# Mutations in an antibody Fv against the J domain of diphthamide biosynthesis protein 4

The target is the J domain of *Yarrowia lipolytica* diphthamide biosynthesis protein 4 (residues unprefixed): NHYTILGLSEPPHVPELTSADLKTAYKQALLKNHPDKLQEREAYTGSVQITAITTAYACLSNSKLKKEYDLSL

The starting Fv (heavy chain H: and light chain L:, each numbered sequentially) is: VH: QVQLVQSGAEVKKPGASVKVSCKASGYTFTDYYMHWVRQAPGQGLEWMGYINPNSGRTSYHQNFKDRVTMTRDTSISTAYMELSRLRSDDTAVYYCARDKDKDSFIGFMDIWGQGTTVTVSS VL: DIVMSQSPSSLSASVGDRVTITCKSSQSGILSSALAVLIAWYQQKPGKSPKLLIYWADERESGVPDRFSGSGSGTDFTLTISSLQPEDFATYYCQQSLLTATFGQGTKLEIK

Structure prediction before any mutation:
């Protein structure tokens, strides 16, 4: 899910997730999932992982989308 | 000290090819992606693509993919950009630039070469 | 491709002025917040290579004076020079790096 993709704990175990914490998690996820950290065969899937990271951040950084997402968990 | 030193200016005729070299020193060459960016006279910056010096894997901007080849020689810490079928609007300064983040592609370019002027004229 | 549109194209200012240069991305919708983190600003003086000023939208590169700051959200980004110095007259470029790198067309900052 979006929280684990960004290396975060899922609600309700993240009582104070700030914008700054979310941004930091996003930067770290982008840095960790770079194609160089995957085998060359896996580099094809690297753009899929980056898309998952950017989608997770886009969702969790939008208060309406985050609320809807959290209710679906 | 970290630096990128590029090959000297080139004058070419239309239809020829040019190969620009970029020698890295002061850091581990294979740890950082290398970008190539050009700038036509009086114009802005145009990203051409990157090479991963460790694997040799490249990604080219669609405007150049049919004419550009980026390579490297890890034994001498040197990246190369070759542009073929040159035309007059390829006249530009060509820069190599290092990606800031070790072992990752984020696209922020912290170290730039001095630039190589390529002039294409009949 | 994501287009980065800078404004103004050129700007005249005096030493000591506060200067703001803006950059707007063509990436709308939900992904705009993801792109907004992936912004850099560069300074280029005539005959010189570009110099990185700001990365991650608001982080200052080592050795860059604190009068330079970056900010922005969504599709709109700014570079601010709080008190212009003689050495700041240059052309400035914004850059996005979501999957590819795209530069704005540049803003030339001139004396008066």
């Amino acid at each position: 899910n979006h929280y684990t993709i960004l290396g975060l704990s899922e609600p309700p175990h993240v009582p104070e997730l700030t914008s700054a914490d979310l941004k930091t998690a996003y930067k770290q996820a982008l840095l960790k999932n770079h194609p160089d950290k995957l085998q060359e065969r896996e580099a094809y899937t690297g753009s899929v992982q980056i898309t998952a990271i950017t989608t997770a951040y886009a969702c969790l950084s939008n208060s309406k989308l985050k609320k809807e997402y959290d209710l679906s968990l | 000290q970290v630096q990128l030193v590029q090959s000297g200016a080139e004058v070419k005729k239309p239809g020829a090819s040019v190969k620009v070299s970029c020698k890295a020193s002061g850091y581990t060459f294979t740890d950082y992606y290398m970008h190539w960016v050009r700038q036509a006279p009086g114009q802005g910056l145009e990203w051409m693509g990157y090479i991963n010096p460790n694997s040799g894997r490249t990604s080219y901007h669609q405007n150049f993919k049919d004419r550009v080849t980026m390579t490297r020689d890890t034994s001498i810490s040197t990246a190369y950009m070759e542009l073929s079928r040159l035309r007059s609007d390829d006249t530009a300064v060509y820069y190599c630039a290092r990606d800031k983040d070790k072992d990752s592609f984020i696209g922020f370019m912290d170290i730039w070469g001095q630039g190589t002027t390529v002039t294409v004229s009949s | 491709d994501i287009v980065m549109s800078q404004s103004p194209s050129s700007l005249s200012a005096s030493v000591g002025d506060r200067v703001t240069i803006t950059c707007k991305s063509s990436q709308s919708g939900i992904l705009s917040s993801a792109l907004a983190v992936l912004i850099a600003w560069y300074q280029q003086k005539p005959g010189k290579s570009p110099k990185l000023l700001i990365y991650w939208a608001d982080e200052r590169e080592s050795g860059v004076p604190d009068r330079f700051s970056g900010s922005g959200s969504g599709t709109d980004f700014t570079l601010t020079i709080s008190s212009l110095q003689p050495e700041d007259f240059a052309t400035y470029y914004c850059q996005q790096s979501l999957l590819t790198a795209t530069f704005g067309q540049g803003t030339k900052l001139e004396i008066k």

All structures and binding effects here are computed predictions, not measurements.

## Round 1: H:Y33→H + H:D103→K + L:E59→K

H:Y33→H + H:D103→K + L:E59→K is expected to weaken binding, so the starting design remains the incumbent. The histidine keeps the tyrosine's hydrogen bond to target D36 but loses its packing against H34, while H:K103 only grazes K37, as before. Charge reversal at L:59 removes a salt bridge to target K27, a plausible cost that is not tested alone.

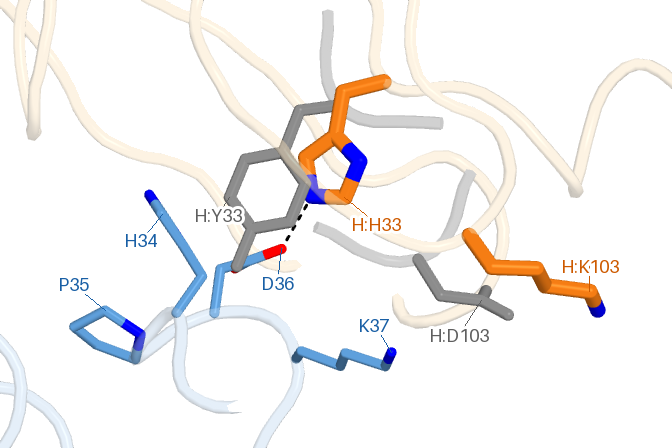
H:Y33→H + H:D103→K near target H34, D36 and K37, with old side chains gray, new ones orange and target residues blue. In every panel, a dashed line is a polar contact in that particular model; the text goes by what most predictions agree on, which may be fewer bonds.

## Round 2: H:R57→I + H:F105→T + L:A34→L

According to the model, H:R57→I + H:F105→T + L:A34→L likely diminishes binding greatly, and it is discarded. The variant cannot be placed reliably. In the incumbent, H:R57 has no stable partner, H:F105 engages target H34, and L:A34 lies against T54 while its backbone hydrogen-bonds to Y26. Leucine may be too bulky for that close approach.

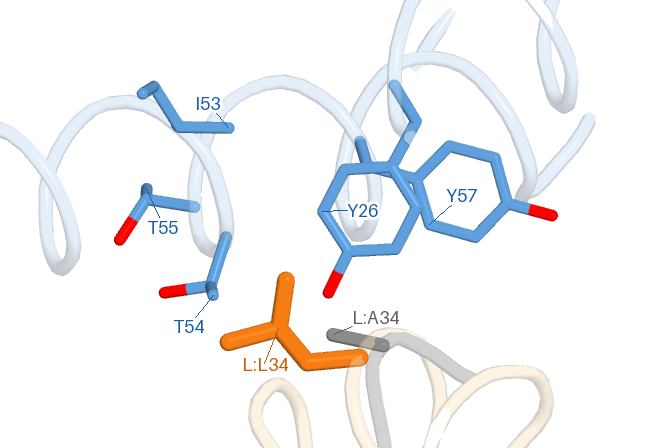
L:A34→L overlaid on the incumbent's pose, with target Y26, T54 and Y57.

## Round 3: H:Y33→F + L:L31→N + L:V37→I

The H:Y33→F + L:L31→N + L:V37→I variant shows essentially unchanged predicted binding and is not retained. Lacking a hydroxyl, phenylalanine loses the hydrogen bond to target D36 but adds packing against L38. The asparagine merely brushes T54, and the isoleucine loses Y57. These small changes appear tolerable together.

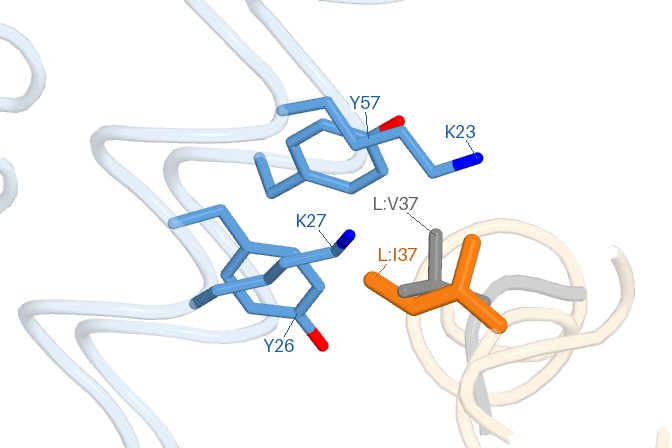
L:V37→I with target K23, Y26, K27 and Y57.

## Round 4: L:A34→S + L:W56→Q + L:L99→I

Predicted binding after L:A34→S + L:W56→Q + L:L99→I is sharply reduced, and the incumbent stands. No dependable complex emerges. L:W56 in CDR-L2 normally covers target K27, L30 and L31, a largely nonpolar surface that glutamine probably covers poorly. Disturbing L:A34 beside Y26 may also contribute, whereas L:L99 had only skimmed I50.

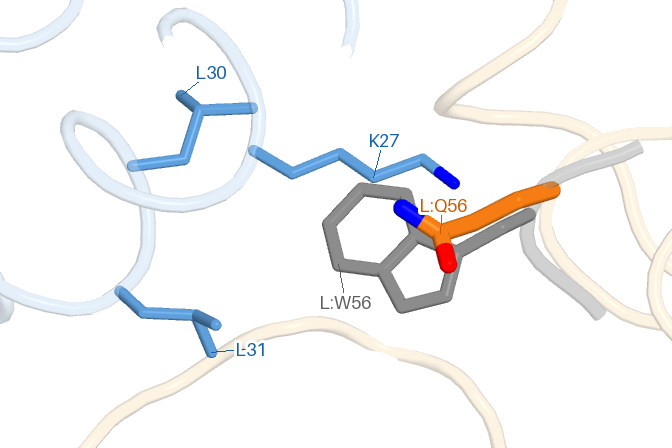
L:W56→Q overlaid on the incumbent's pose, with target K27, L30 and L31.

## Round 5: H:F105→R + L:I30→Q + L:L98→E

H:F105→R + L:I30→Q + L:L98→E is expected to leave binding about as is, and is not adopted. Arginine preserves the backbone hydrogen bond to target H34, suggesting that the phenyl ring is dispensable. The glutamine gives up packing against A58 and L65, and the glutamate loses a marginal T54 contact, at little apparent net cost.

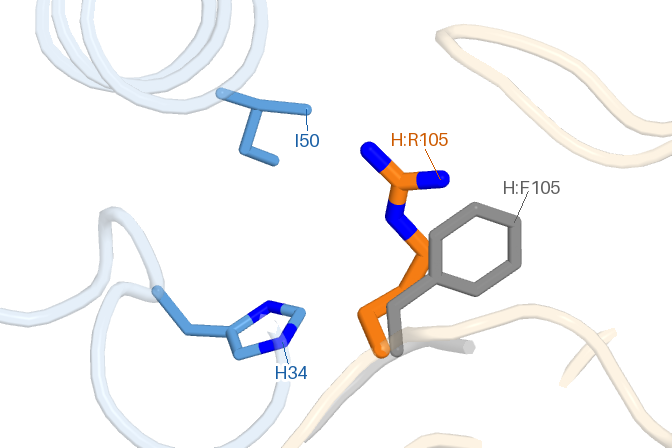
H:F105→R with target H34 and I50.

## Round 6: H:D103→G + H:F105→S + L:V37→I

The model indicates that H:D103→G + H:F105→S + L:V37→I likely has little effect on binding, so the incumbent stays. Serine keeps the backbone bond to target H34 and replaces ring packing with another hydrogen bond. Glycine, like the aspartate, scarcely reaches K37, and the isoleucine again loses Y57.

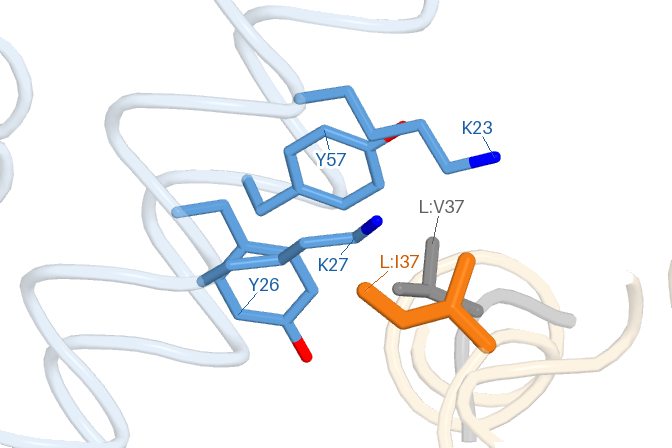
L:V37→I beside target K23, Y26, K27 and Y57.

## Round 7: H:Y33→R + L:L38→M + L:W56→K

The H:Y33→R + L:L38→M + L:W56→K variant shows much poorer predicted binding and is dropped. Its placement is uncertain. Flexible cations replace the rings that met target H34, D36 and the K27–L31 stretch, and methionine replaces a leucine touching L30. Lysine at L:56 could both sacrifice nonpolar contact and repel K27.

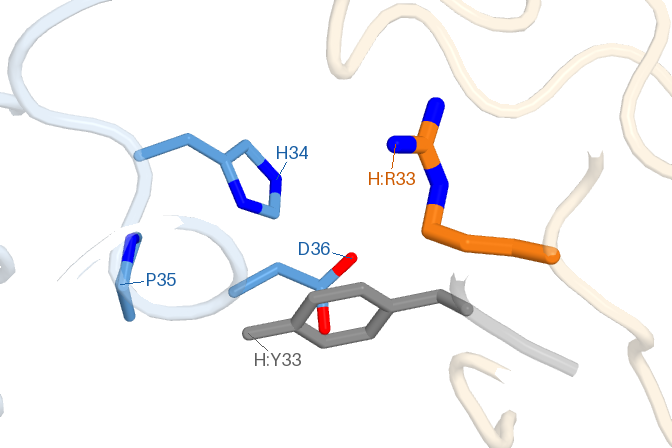
H:Y33→R with target H34, P35 and D36.

## Round 8: H:S104→Y + H:F105→S + L:I30→F

Modelled binding after H:S104→Y + H:F105→S + L:I30→F is roughly unchanged, and nothing carries forward. Where H:S104 touched target H34, tyrosine also reaches L31, K32 and K37, hydrogen-bonding to K37 and the L31 backbone. H:S105 keeps only the backbone bond to H34, and L:F30 adds T55 and C59. The extra contacts bring no evident gain.

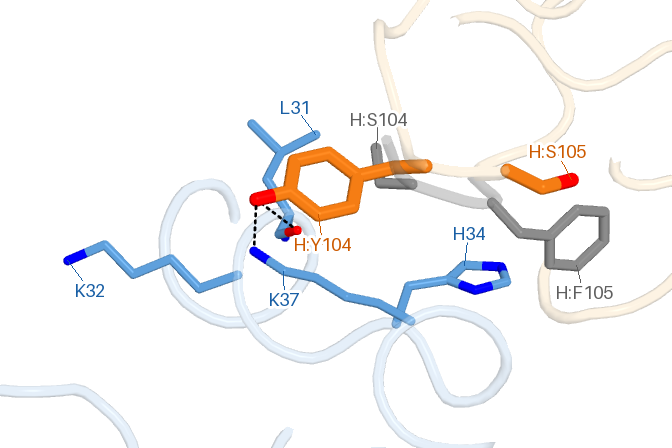
H:S104→Y + H:F105→S with target L31, K32, H34 and K37.

## Round 9: H:N52→G + H:S55→G + H:S104→R

H:N52→G + H:S55→G + H:S104→R is expected to weaken binding and is rejected. H:G52 loses the hydrogen bond to target D36. H:S55 had no lasting contact, but two glycines may loosen CDR-H2. The arginine trades H34 for L31 and the like-charged K37, while neighbouring CDR-H3 contacts with L30 and L31 lapse.

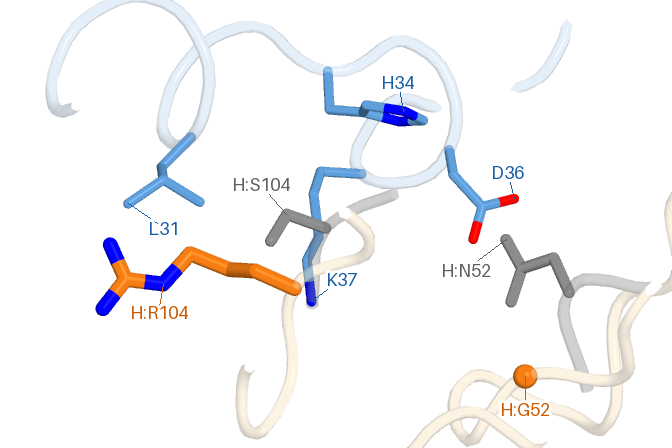
H:S104→R + H:N52→G with target L31, H34, D36 and K37.

## Round 10: H:D101→Y + H:D103→Y + L:I30→P

By the model's account, H:D101→Y + H:D103→Y + L:I30→P likely enhances binding, and the variant becomes the incumbent. H:D103 hardly met target K37, whereas H:Y103 rests against H34 and forms a backbone hydrogen bond to it. H:Y101 retains contact with L31, a nonpolar partner that should suit a ring better than a carboxylate. The proline keeps L65 but not A58. No mutation can be credited individually.

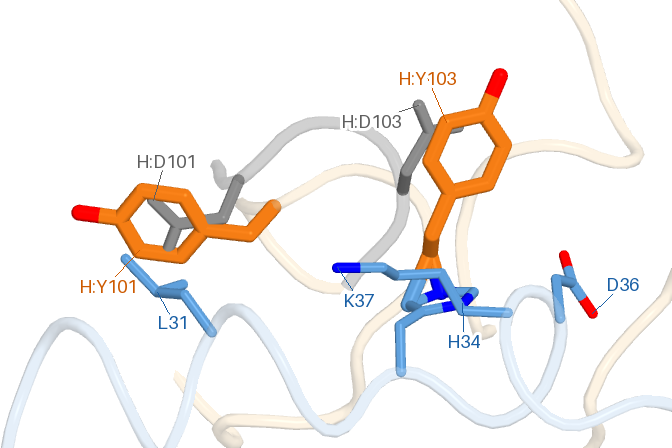
H:D101→Y + H:D103→Y with target L31, H34, D36 and K37.

## Round 11: H:I106→F + L:P30→F + L:S33→F

The H:I106→F + L:P30→F + L:S33→F variant shows far poorer computed binding and is set aside. H:F106 extends beyond target L30 and L31 to H34 and Y44, L:F30 moves from L65 to T51, T54 and T55, and L:F33 exchanges the S61 hydrogen bond for A58 packing. The Fv shifts, perhaps to accommodate the bulk, separating L:A34 from T54 and L:W56 from L30.

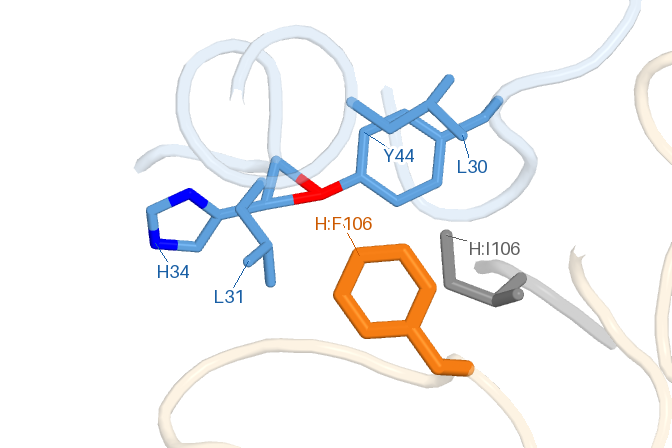
H:I106→F with target L30, L31, H34 and Y44.

## Round 12: H:K102→Q + L:A34→H + L:D58→Y

Predicted binding after H:K102→Q + L:A34→H + L:D58→Y is greatly reduced, leaving the incumbent in place. The model finds no trustworthy arrangement. H:K102 had no persistent contact, but tyrosine cannot reproduce the L:D58 salt bridge to target K23, and histidine may crowd Y26 and T54. Every replacement of L:A34 so far accompanies a large predicted loss, though always alongside other mutations.

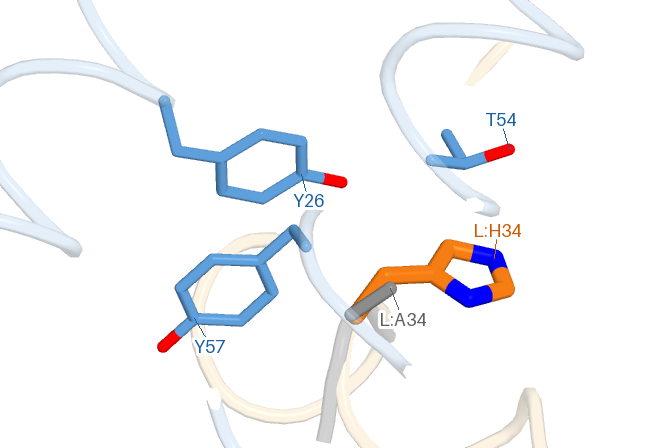
L:A34→H with target Y26, T54 and Y57.

## Round 13: H:N52→Y + H:K102→P + H:F105→P

H:N52→Y + H:K102→P + H:F105→P is expected to improve binding, and all three mutations join the incumbent. Tyrosine replaces the hydrogen bond to target D36 with packing. H:F105 by now lies against I50, and proline keeps that contact while adding P35. H:P102 stays off the target, yet H:S104 gains hydrogen bonds to the L30 and N33 backbones, so the prolines may hold CDR-H3 in a complementary shape. L:A34 also gains packing against Y26.

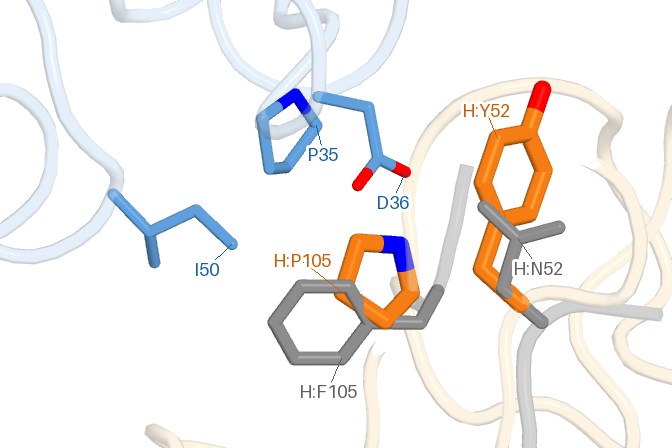
H:F105→P + H:N52→Y with target P35, D36 and I50.

## Round 14: H:Y52→N + H:I106→P + L:V37→I

The model suggests that H:Y52→N + H:I106→P + L:V37→I likely diminishes binding severely, and it is discarded. The pose moves: the restored asparagine and H:S55 bond to target E40 rather than engaging D36, and H:R57 loses its D36 salt bridge. H:106 switches from L30 to L31, and L:I37 loses Y57. That isoleucine was tolerated in earlier designs, which casts more suspicion on the heavy-chain mutations.

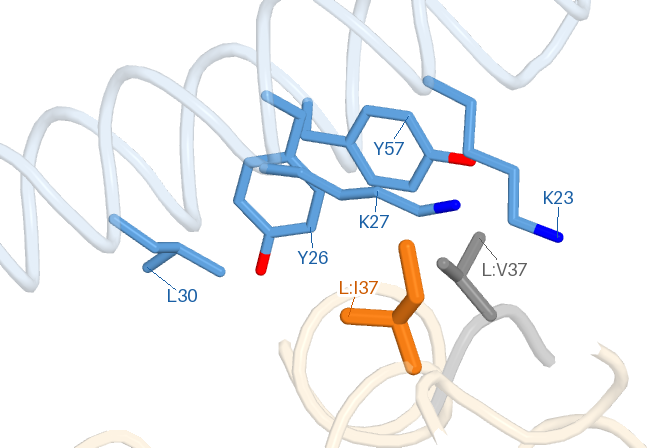
L:V37→I with target K23, Y26, K27, L30 and Y57.

## Round 15: H:R57→K + L:P30→Y + L:V37→Y

The H:R57→K + L:P30→Y + L:V37→Y variant shows much poorer modelled binding and is not kept. Despite its charge, lysine touches target D36 without the salt bridge. L:P30 meets A58 and L65 in this incumbent, but tyrosine keeps only A58. L:Y37 loses K27 and Y57 and the binder is displaced, suggesting that the ring overfills the valine's site.

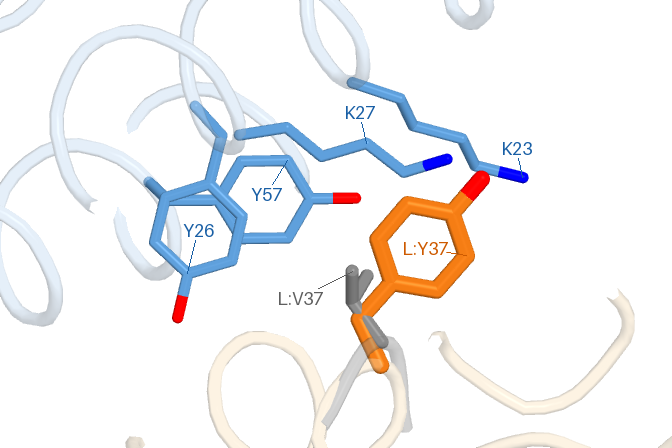
L:V37→Y with target K23, Y26, K27 and Y57.

## Round 16: H:S55→A + H:Y101→N + L:L99→I

Computed binding after H:S55→A + H:Y101→N + L:L99→I is reduced, and the incumbent holds. Alanine lacks the hydroxyl that bonded to target D36. The asparagine still meets L31, though with less nonpolar surface to offer. L:L99 now packs against I50, a contact that the differently branched isoleucine loses.

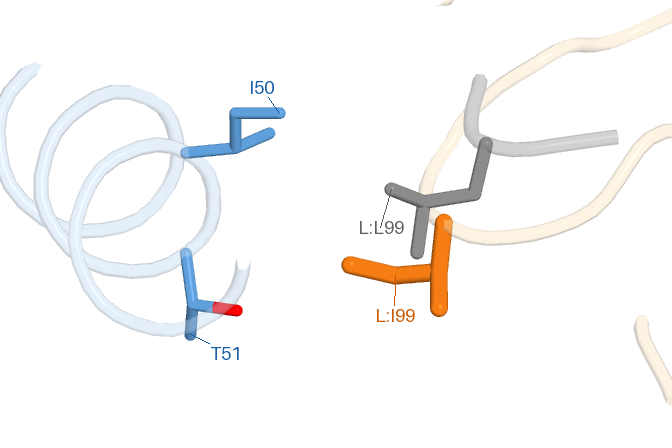
L:L99→I with target I50 and T51.

## The final design and what the target favors

The best design comes from round 13 and carries H:N52→Y + H:D101→Y + H:K102→P + H:D103→Y + H:F105→P + L:I30→P. It is predicted to bind far better than the start, with moderate confidence in its interface.

Its sequence is: VH: QVQLVQSGAEVKKPGASVKVSCKASGYTFTDYYMHWVRQAPGQGLEWMGYIYPNSGRTSYHQNFKDRVTMTRDTSISTAYMELSRLRSDDTAVYYCARDKYPYSPIGFMDIWGQGTTVTVSS VL: DIVMSQSPSSLSASVGDRVTITCKSSQSGPLSSALAVLIAWYQQKPGKSPKLLIYWADERESGVPDRFSGSGSGTDFTLTISSLQPEDFATYYCQQSLLTATFGQGTKLEIK

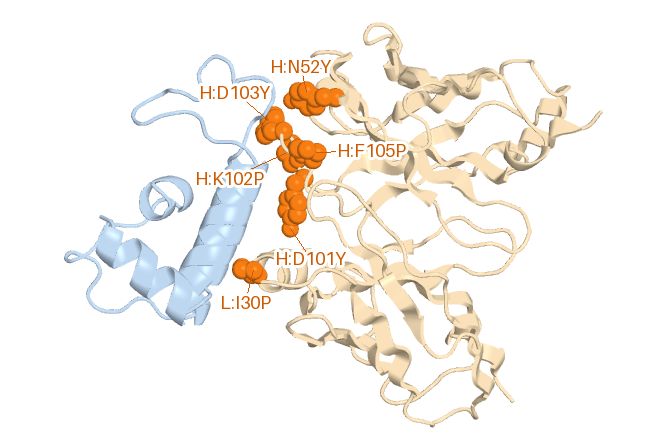
The final complex, with the target pale blue, the binder pale orange and side chains that differ from the start as orange spheres.

Against the target's helices, the predictions favor compact CDR-L1 residues: alanine at L:34 beside Y26 and T54, valine at L:37 reaching Y57, and serine at L:33 bonding to S61. They also favor tryptophan at L:56 over L30 and L31, an acid at L:59 opposite K27, and leucine at L:99 against I50.

In the target's loop, D36 is best served by hydroxyls at H:33 and H:55, arginine at H:57 and a ring at H:52. The preferred CDR-H3 has tyrosines at H:101 and H:103 against L31 and H34, prolines at H:102 and H:105, H:S104 bonding to the target backbone, and H:I106 against L30.

Although mutations are only tested in groups, the predictions argue against enlarging L:34, placing a ring at L:37, putting a polar side chain at L:56, or removing the partners of D36 and K27. Bulk that adds contacts is not enough, and every variant modelled in a shifted pose fares far worse.